User: The target is a DUF45 domain-containing protein from Thermoprotei.

Target sequence: MRDRSLESFKEVIKKILDAYRLQLGVDEDVKIKIRRYRTRAAFSNIKTKTIYINKELLDLGEETLKYLILHELIHIKLNTKYHNGEFHSILSRFISPEEITIIRRNISERLLKIKS

Starting nanobody: QVKLEESGGGLVQAGRSLRLSCAASEHLSNINVMGWFRQAPGKERESVAVIVISSGYTSYADSVKGRFTISRDNAKKTLYLQMNSLKPEDTAVYYCAARLKSNRRTFSWGQGTQVTVSS

Folding the sequences together gives this model.
Amino acid sequence: MRDRSLESFKEVIKKILDAYRLQLGVDEDVKIKIRRYRTRAAFSNIKTKTIYINKELLDLGEETLKYLILHELIHIKLNTKYHNGEFHSILSRFISPEEITIIRRNISERLLKIKS
Amino acid sequence: QVKLEESGGGLVQAGRSLRLSCAASEHLSNINVMGWFRQAPGKERESVAVIVISSGYTSYADSVKGRFTISRDNAKKTLYLQMNSLKPEDTAVYYCAARLKSNRRTFSWGQGTQVTVSS
Repeated sequence: MRDRSLESFKEVIKKILDAYRLQLGVDEDVKIKIRRYRTRAAFSNIKTKTIYINKELLDLGEETLKYLILHELIHIKLNTKYHNGEFHSILSRFISPEEITIIRRNISERLLKIKS
Repeated sequence: QVKLEESGGGLVQAGRSLRLSCAASEHLSNINVMGWFRQAPGKERESVAVIVISSGYTSYADSVKGRFTISRDNAKKTLYLQMNSLKPEDTAVYYCAARLKSNRRTFSWGQGTQVTVSS
């Protein structure tokens, strides 16, 4: 597996964010911060419109980044932390439930390795 | 902002193809992201496909993956949507949208073109 620089991952994240912002109608600027976490894949601060992505997950592939960015951007769009029916309805428009299951398993496996 | 004009809509039988065009008033190099949306009667407007102009990165709604293709022609300042294997549920007004690199907050919208797919 090839190592990628942090700048390369930031470029991938930017294009994914730009696409989803248009698709979701999020007019506001959204900031991305990449930090190392032990137990969290990603989260957002709705007030500051900032998405935090776990540095340890960057090399799991572009599909993982798409999921993380979309997931957090929906929270910003809906102005809520809850995973209600509207959240799931939006998410499923772009990533199939079967694909989500695979992505979440890969994330969980990586986080368990970091924790241990 | 950028002015956008859609064309290529019409009445078509299920299973056939259409290609939509969206002419932009700006050179595409000045545009950050472009996309296609659609709105059926009584429904909310939904994303169909988008392209980030600088990278060529595309993202599709799950309902059109494998059937629709977004592309552009920089020389003609035009965005395209190739719609194959059309279904009656694809019937909608299709809108083009874009955001300029110089305007990080505001999207521009076209007036739309009607696509009607008969069974």

Every structure and binding effect here is computed by a prediction model, and none is measured. What does N103S do?

Expert: The binder's Asn103, in CDR3 (numbering runs sequentially along each chain), has no steady target contact. The mutant comes out far behind in the prediction. Serine makes none either, so the contacts don't explain the loss.

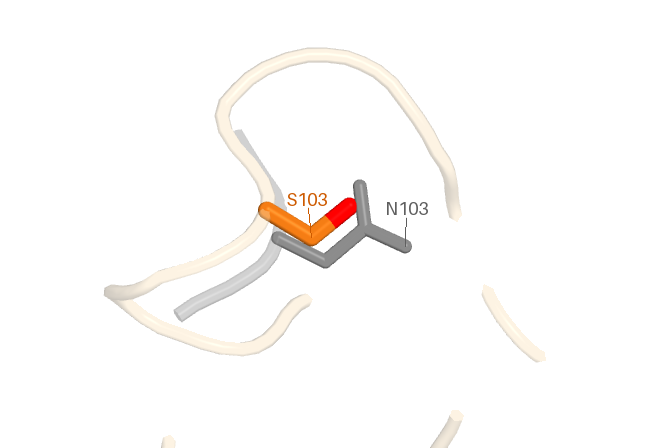
N103S, with no target residue near enough to draw; close-ups show old side chains gray, new ones orange and target residues blue. In every panel, a dashed line is a polar contact in that particular model; the text counts only contacts that most of the models share.

User: What about Y57F with R99D?

Expert: Tyr57 in CDR2 rests against target Lys15, Ile16, Ala19 and Lys66. Arg99 in CDR3 pairs with target Asp18 but lies near the positive Arg21. The edits are predicted to stabilize the complex greatly, and this mutant becomes the template for further edits. Phe57 keeps the same neighbours, Asp99 forms a salt bridge with target Arg21, and binder Asn32 and Val33 settle against Asp18. Relieving charge repulsion may help, though neither edit is isolated.

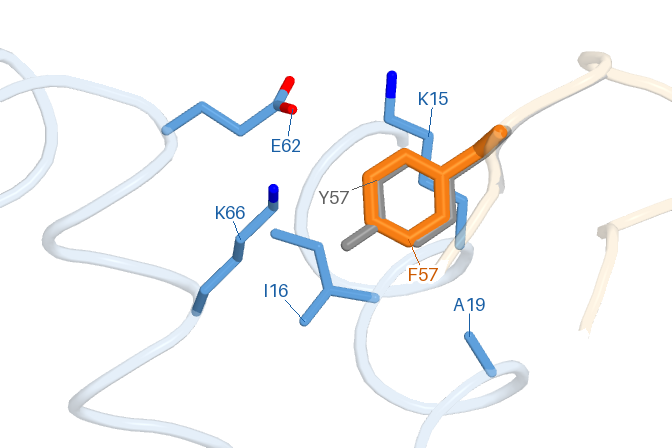
Y57F among target Lys15, Ile16, Ala19 and Lys66.

User: And S59E, R105L and F107W?

Expert: Ser59 in CDR2 hydrogen-bonds to target Gln23. In CDR3, Arg105 grazes target Asp27, while Phe107 covers Leu22 and Gly25 through Asp27. The prediction puts this mutant far behind, with no reliable binding arrangement. Disrupted bonding to Gln23 is one possible cause.

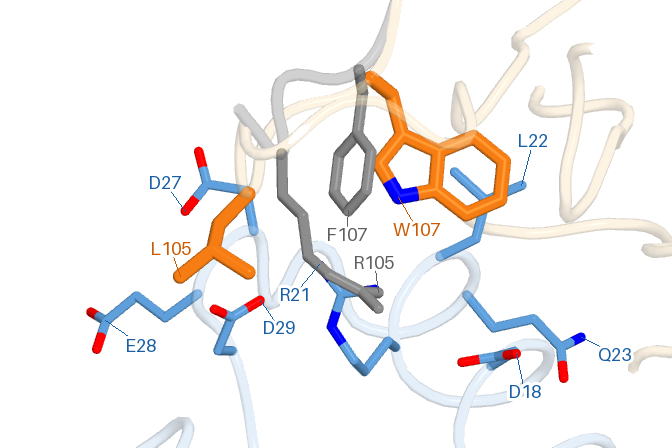
F107W and R105L overlaid on the template's pose, near target Arg21, Leu22 and Asp27.

User: How does I53L with N103S fare?

Expert: Neither Ile53 in CDR2 nor Asn103 steadily touches the target. Predicted stability is about unchanged, so the template stays. The replacements also lack steady contacts, and binder Asn32 loses its packing against target Asp18. Why N103S is tolerated here is unclear.

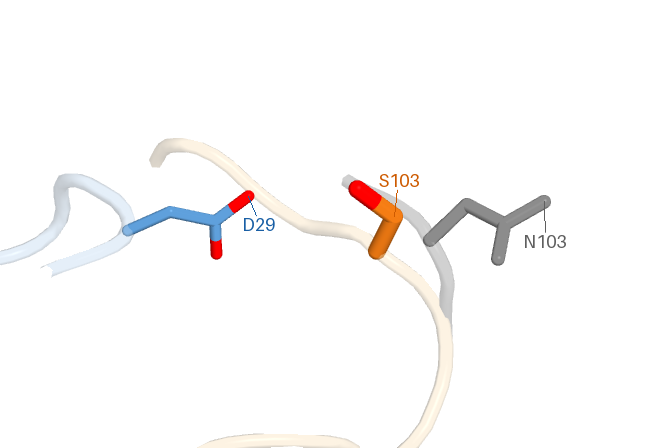
N103S near target Asp29.

User: What about M34D, G35A and V50I?

Expert: Met34 and Gly35 in CDR1 skim target Leu22, and Val50 in CDR2 sits against Ala19, Leu22 and Gln23. Together the edits are predicted to destabilize the complex severely. No dependable pose emerges; added bulk or a charge within the nanobody's core could be responsible.

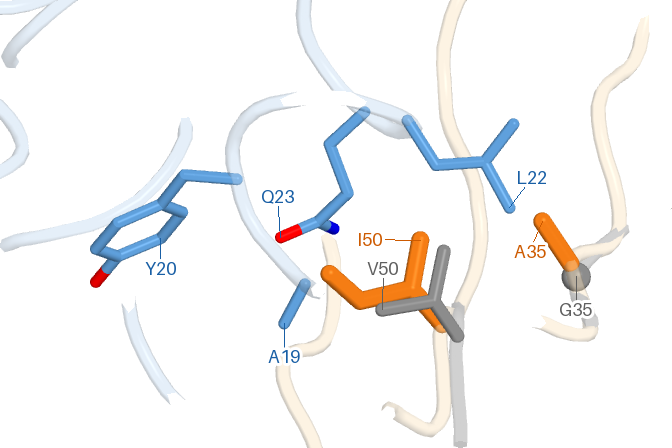
V50I and G35A overlaid on the template's pose, beside target Ala19, Leu22 and Gln23.

User: And L28T, I53L and F107R?

Expert: Leu28 in CDR1 and Ile53 lack steady contacts, while Phe107 lies across target Leu22 and the loop from Gly25 to Asp27. This mutant comes out ahead in the prediction and becomes the template. Arg107 still touches Leu22 and adds a salt bridge to Asp27. Binder Asp99 trades its Arg21 bridge for contact with Leu22, binder Asp62 meets target Phe94, and Asn32 loses its packing against target Asp18. Matching the acidic loop plausibly helps, but no edit can be credited alone.

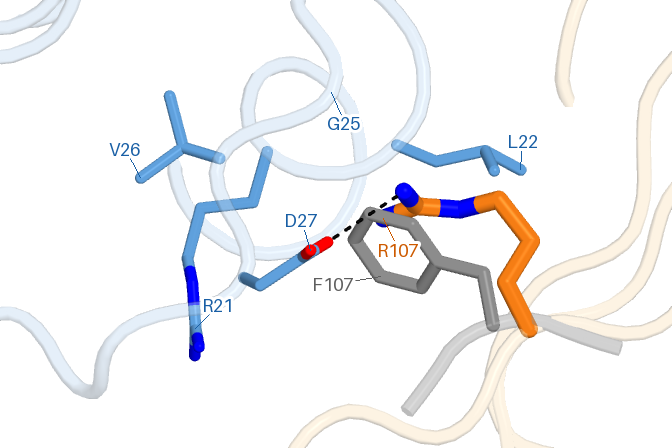
F107R beside target Leu22, Gly25, Val26 and Asp27.

User: What does F57N do?

Expert: Phe57 contacts target Lys15, Ile16, Ala19 and Lys66. A large destabilization is predicted, leaving the binder's placement uncertain. Small, polar asparagine probably cannot replace a ring against these hydrophobic side chains and lysine stems.

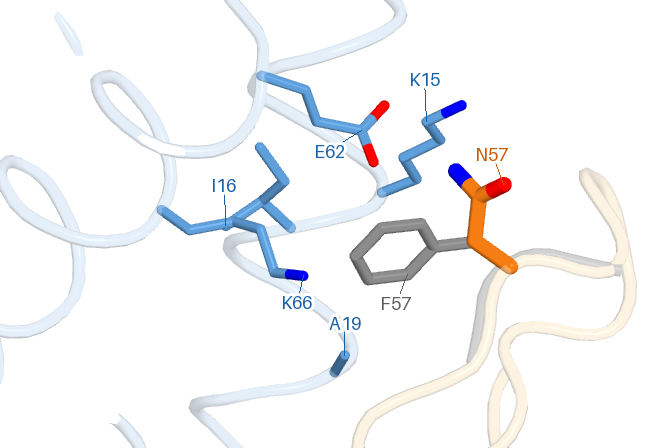
F57N overlaid on the template's pose, among target Lys15, Ile16, Ala19 and Lys66.

User: And S59G?

Expert: Ser59 hydrogen-bonds to target Gln23 through both backbone and side chain. Glycine falls far behind in the prediction. It only brushes Gln23, suggesting that those bonds anchor the interface.

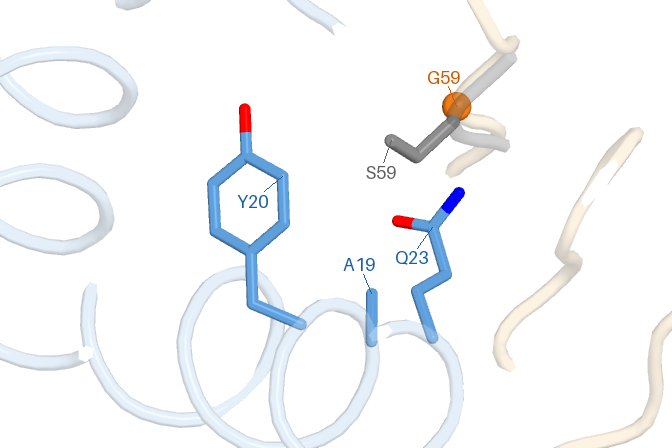
S59G near target Ala19, Tyr20 and Gln23.

User: How about V33M?

Expert: Val33 in CDR1 nestles against target Asp18 and Leu22. Methionine is predicted to destabilize the complex sharply. There is no trustworthy pose, perhaps because the longer side chain doesn't fit.

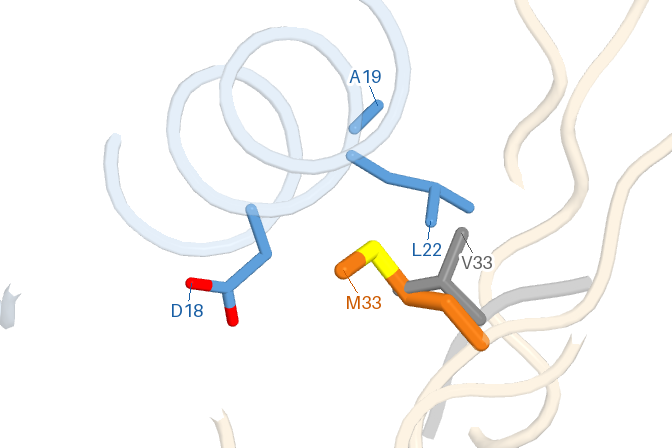
V33M beside target Asp18, Ala19 and Leu22.

User: What happens with N32M, G35I and V50I?

Expert: Asn32 in CDR1 hydrogen-bonds to target Asp18, Gly35 grazes Leu22, and Val50 meets Ala19, Leu22 and Gln23 on the same target helix. The mutant lands far behind in the prediction, without a settled pose. Crowding or a lost hydrogen bond could explain it.

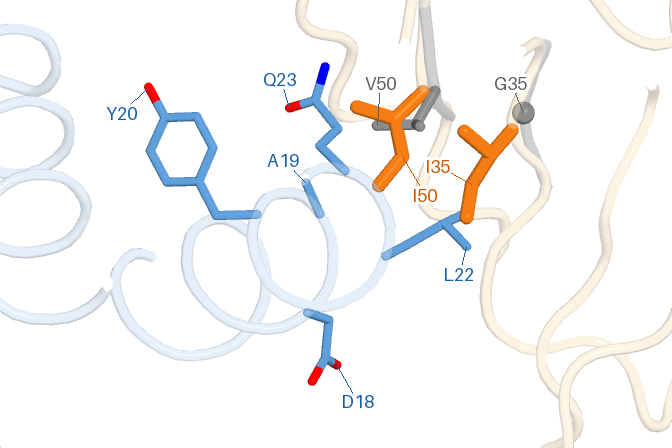
V50I and G35I overlaid on the template's pose, near target Ala19, Leu22 and Gln23.

User: And S55E, S59L and D99E?

Expert: Ser55 in CDR2 brushes target Lys15, Ser59 bonds to Gln23, and Asp99 touches Leu22. The combination is predicted to be strongly destabilizing. Glu55 pairs with target Lys15 but approaches the negative Glu11, and binder Glu99 pairs with Arg21. Binder Arg104 gains a bridge to target Asp18, close to the positive Lys14 and Arg21. Leu59 rests on target Ala19, Tyr20 and Lys66 without bonding to Gln23. That loss and the repulsions may outweigh the new salt bridges.

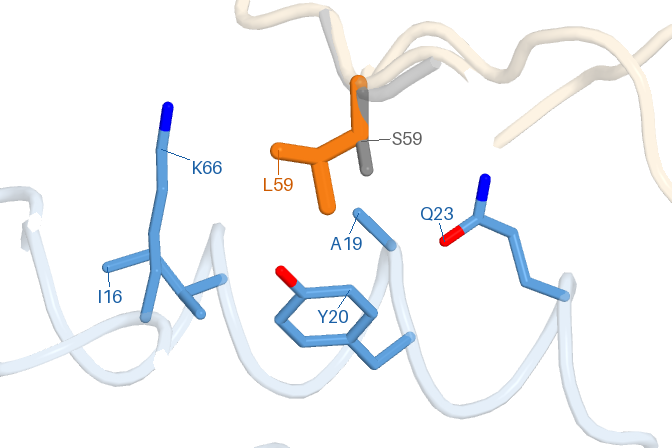
S59L among target Ala19, Tyr20, Gln23 and Lys66.

User: What about V52D with R105L?

Expert: Val52 in CDR2 leans on target Lys15 and Ala19; Arg105 touches target Asp27 and the like-charged Arg21. This pair comes out far behind in the prediction and cannot be placed reliably. Burying a charge against Ala19 may be costly, though R105L could contribute.

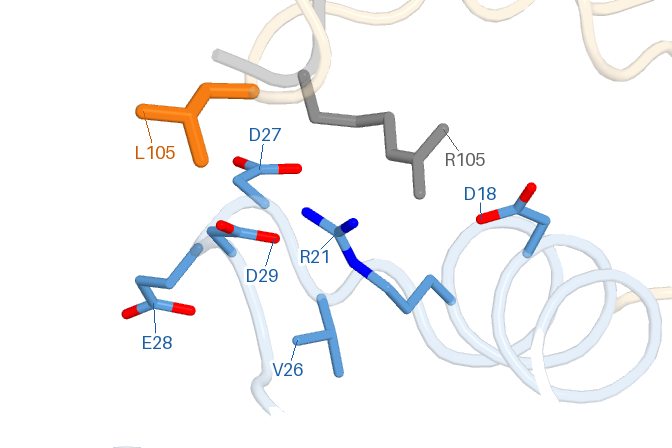
R105L overlaid on the template's pose, near target Asp18, Arg21 and Asp27.

User: And V33I with F57Y?

Expert: Val33 touches target Asp18 and Leu22, and Phe57 occupies the patch around target Ile16. The edits are predicted to destabilize the complex. Tyr57 keeps the ring's contacts, whereas Ile33 exchanges Asp18 for Ala19. Binder Asn32 loses its bond to Asp18, and binder Asp99 leaves Leu22. Extra bulk at 33 may shift the fit, but the tyrosine hydroxyl could also matter.

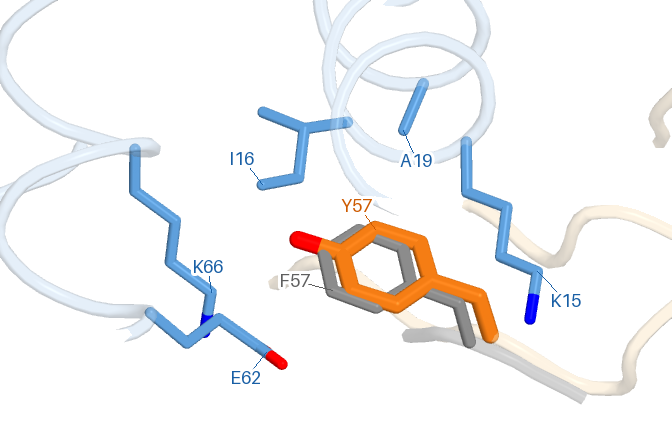
F57Y among target Lys15, Ile16, Ala19 and Lys66.

User: What does G35F do?

Expert: Gly35 lies just within reach of target Leu22. Phenylalanine puts the mutant far behind in the prediction. No convincing pose results, probably because a ring has no room here.

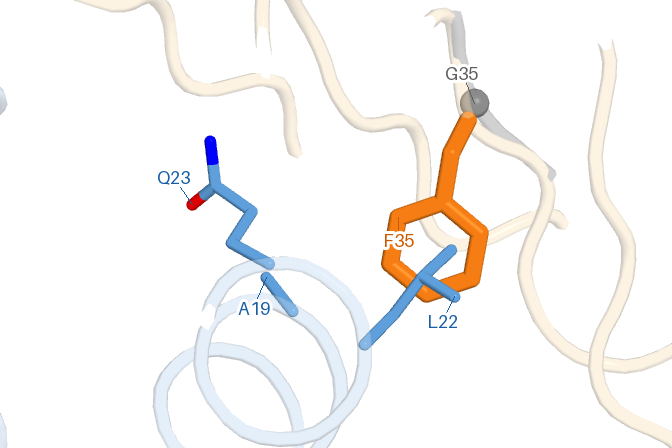
G35F overlaid on the template's pose, beside target Ala19, Leu22 and Gln23.

User: How about L100G?

Expert: Leu100 in CDR3 has no lasting target contact. The edit is predicted to stabilize the complex and joins the template. Glycine has none either, but binder Asn103 now touches target Asp29 and makes a backbone hydrogen bond to Arg21, while Arg104 pairs with target Glu28. Glycine's flexibility may let the loop settle closer.

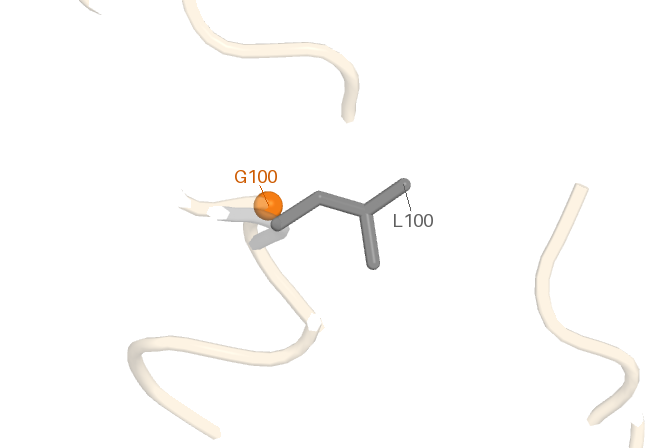
L100G, with no target residue near enough to draw.

User: And G35Q?

Expert: Gly35 still only skims target Leu22. Glutamine is predicted to destabilize the complex heavily, and the pose becomes uncertain. Polar and aromatic replacements both fare poorly, which points to a lack of space.

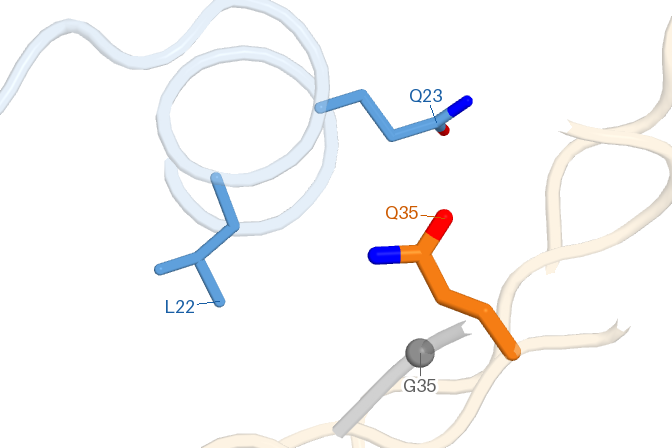
G35Q near target Leu22 and Gln23.

User: What about S55Q?

Expert: Ser55 makes glancing contact with target Lys15. The mutant comes out behind in the prediction. Gln55 lies against Lys15 and hydrogen-bonds to it, and Phe57 reaches target Glu62, but Arg107 loses target Gly25. An exposed bond may not repay the cost of ordering a flexible side chain.

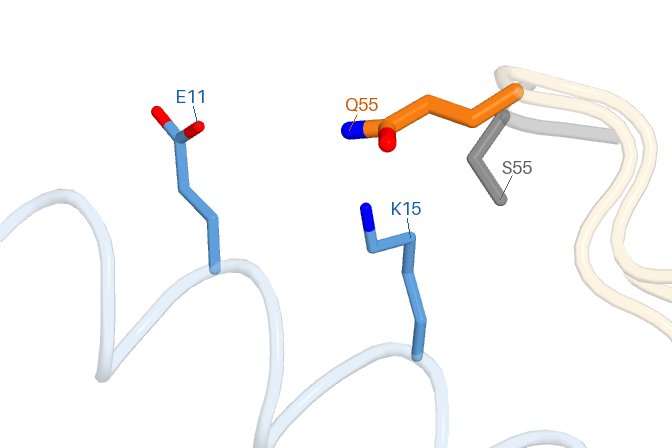
S55Q beside target Glu11 and Lys15.

User: And F57Y, D99R and R107Y?

Expert: Phe57 covers the patch around target Ile16, and Asp99 touches Leu22. Arg107 contacts target Leu22 and Gly25, bonds to Arg21's backbone and pairs with Asp27. The prediction leaves this mutant far behind, with no credible pose. Losing the Asp27 bridge and restoring a positive charge near Arg21 are plausible causes.

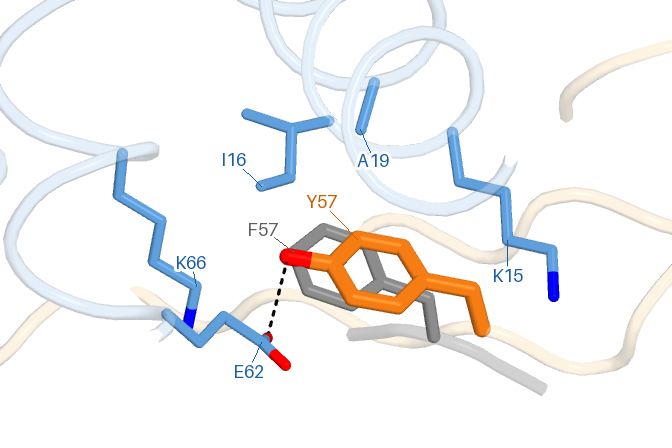
F57Y near target Lys15, Ile16, Ala19 and Lys66.

User: Which design is best overall, and what does this target want?

Expert: The template carrying L28T, I53L, Y57F, R99D, L100G and F107R is best, far ahead of the start in the prediction.

Final sequence: QVKLEESGGGLVQAGRSLRLSCAASEHTSNINVMGWFRQAPGKERESVAVIVLSSGFTSYADSVKGRFTISRDNAKKTLYLQMNSLKPEDTAVYYCAADGKSNRRTRSWGQGTQVTVSS

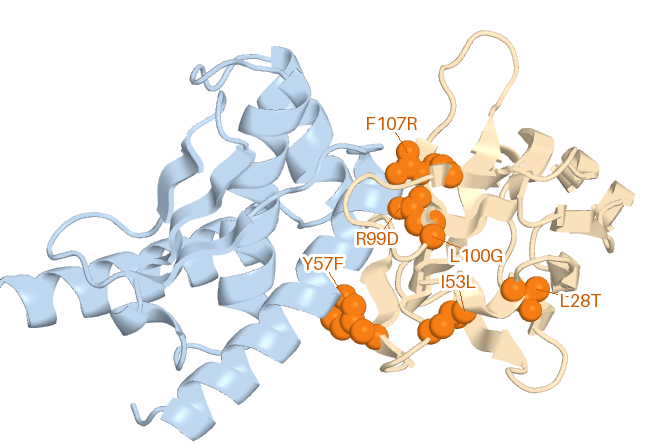
The final complex, with the target pale blue, the binder pale orange and side chains that differ from the start as orange spheres.

The predictions favor a snug hydrophobic surface against the target helix from Lys15 to Gln23, supplied by binder Val33, Phe37, Val50, Val52 and Phe57, with glycine at 35. Small polar residues secure it: binder Ser47 and Ser59 bond to Gln23, and Asn32 to Asp18. Framework Asp62 and Lys65 hold the target's backbone at Arg93 and Phe94.

In CDR3, they favor arginines at 104 and 107 facing target Glu28 and Asp27, flexible glycine at 100, and aspartate over arginine at 99, although the edits at 99 and 107 only appear in combinations.

They disfavor extra bulk at binder positions 33 and 35, a small polar residue at 57, and replacing Ser59. As S55Q shows, an added contact alone does not ensure better predicted binding.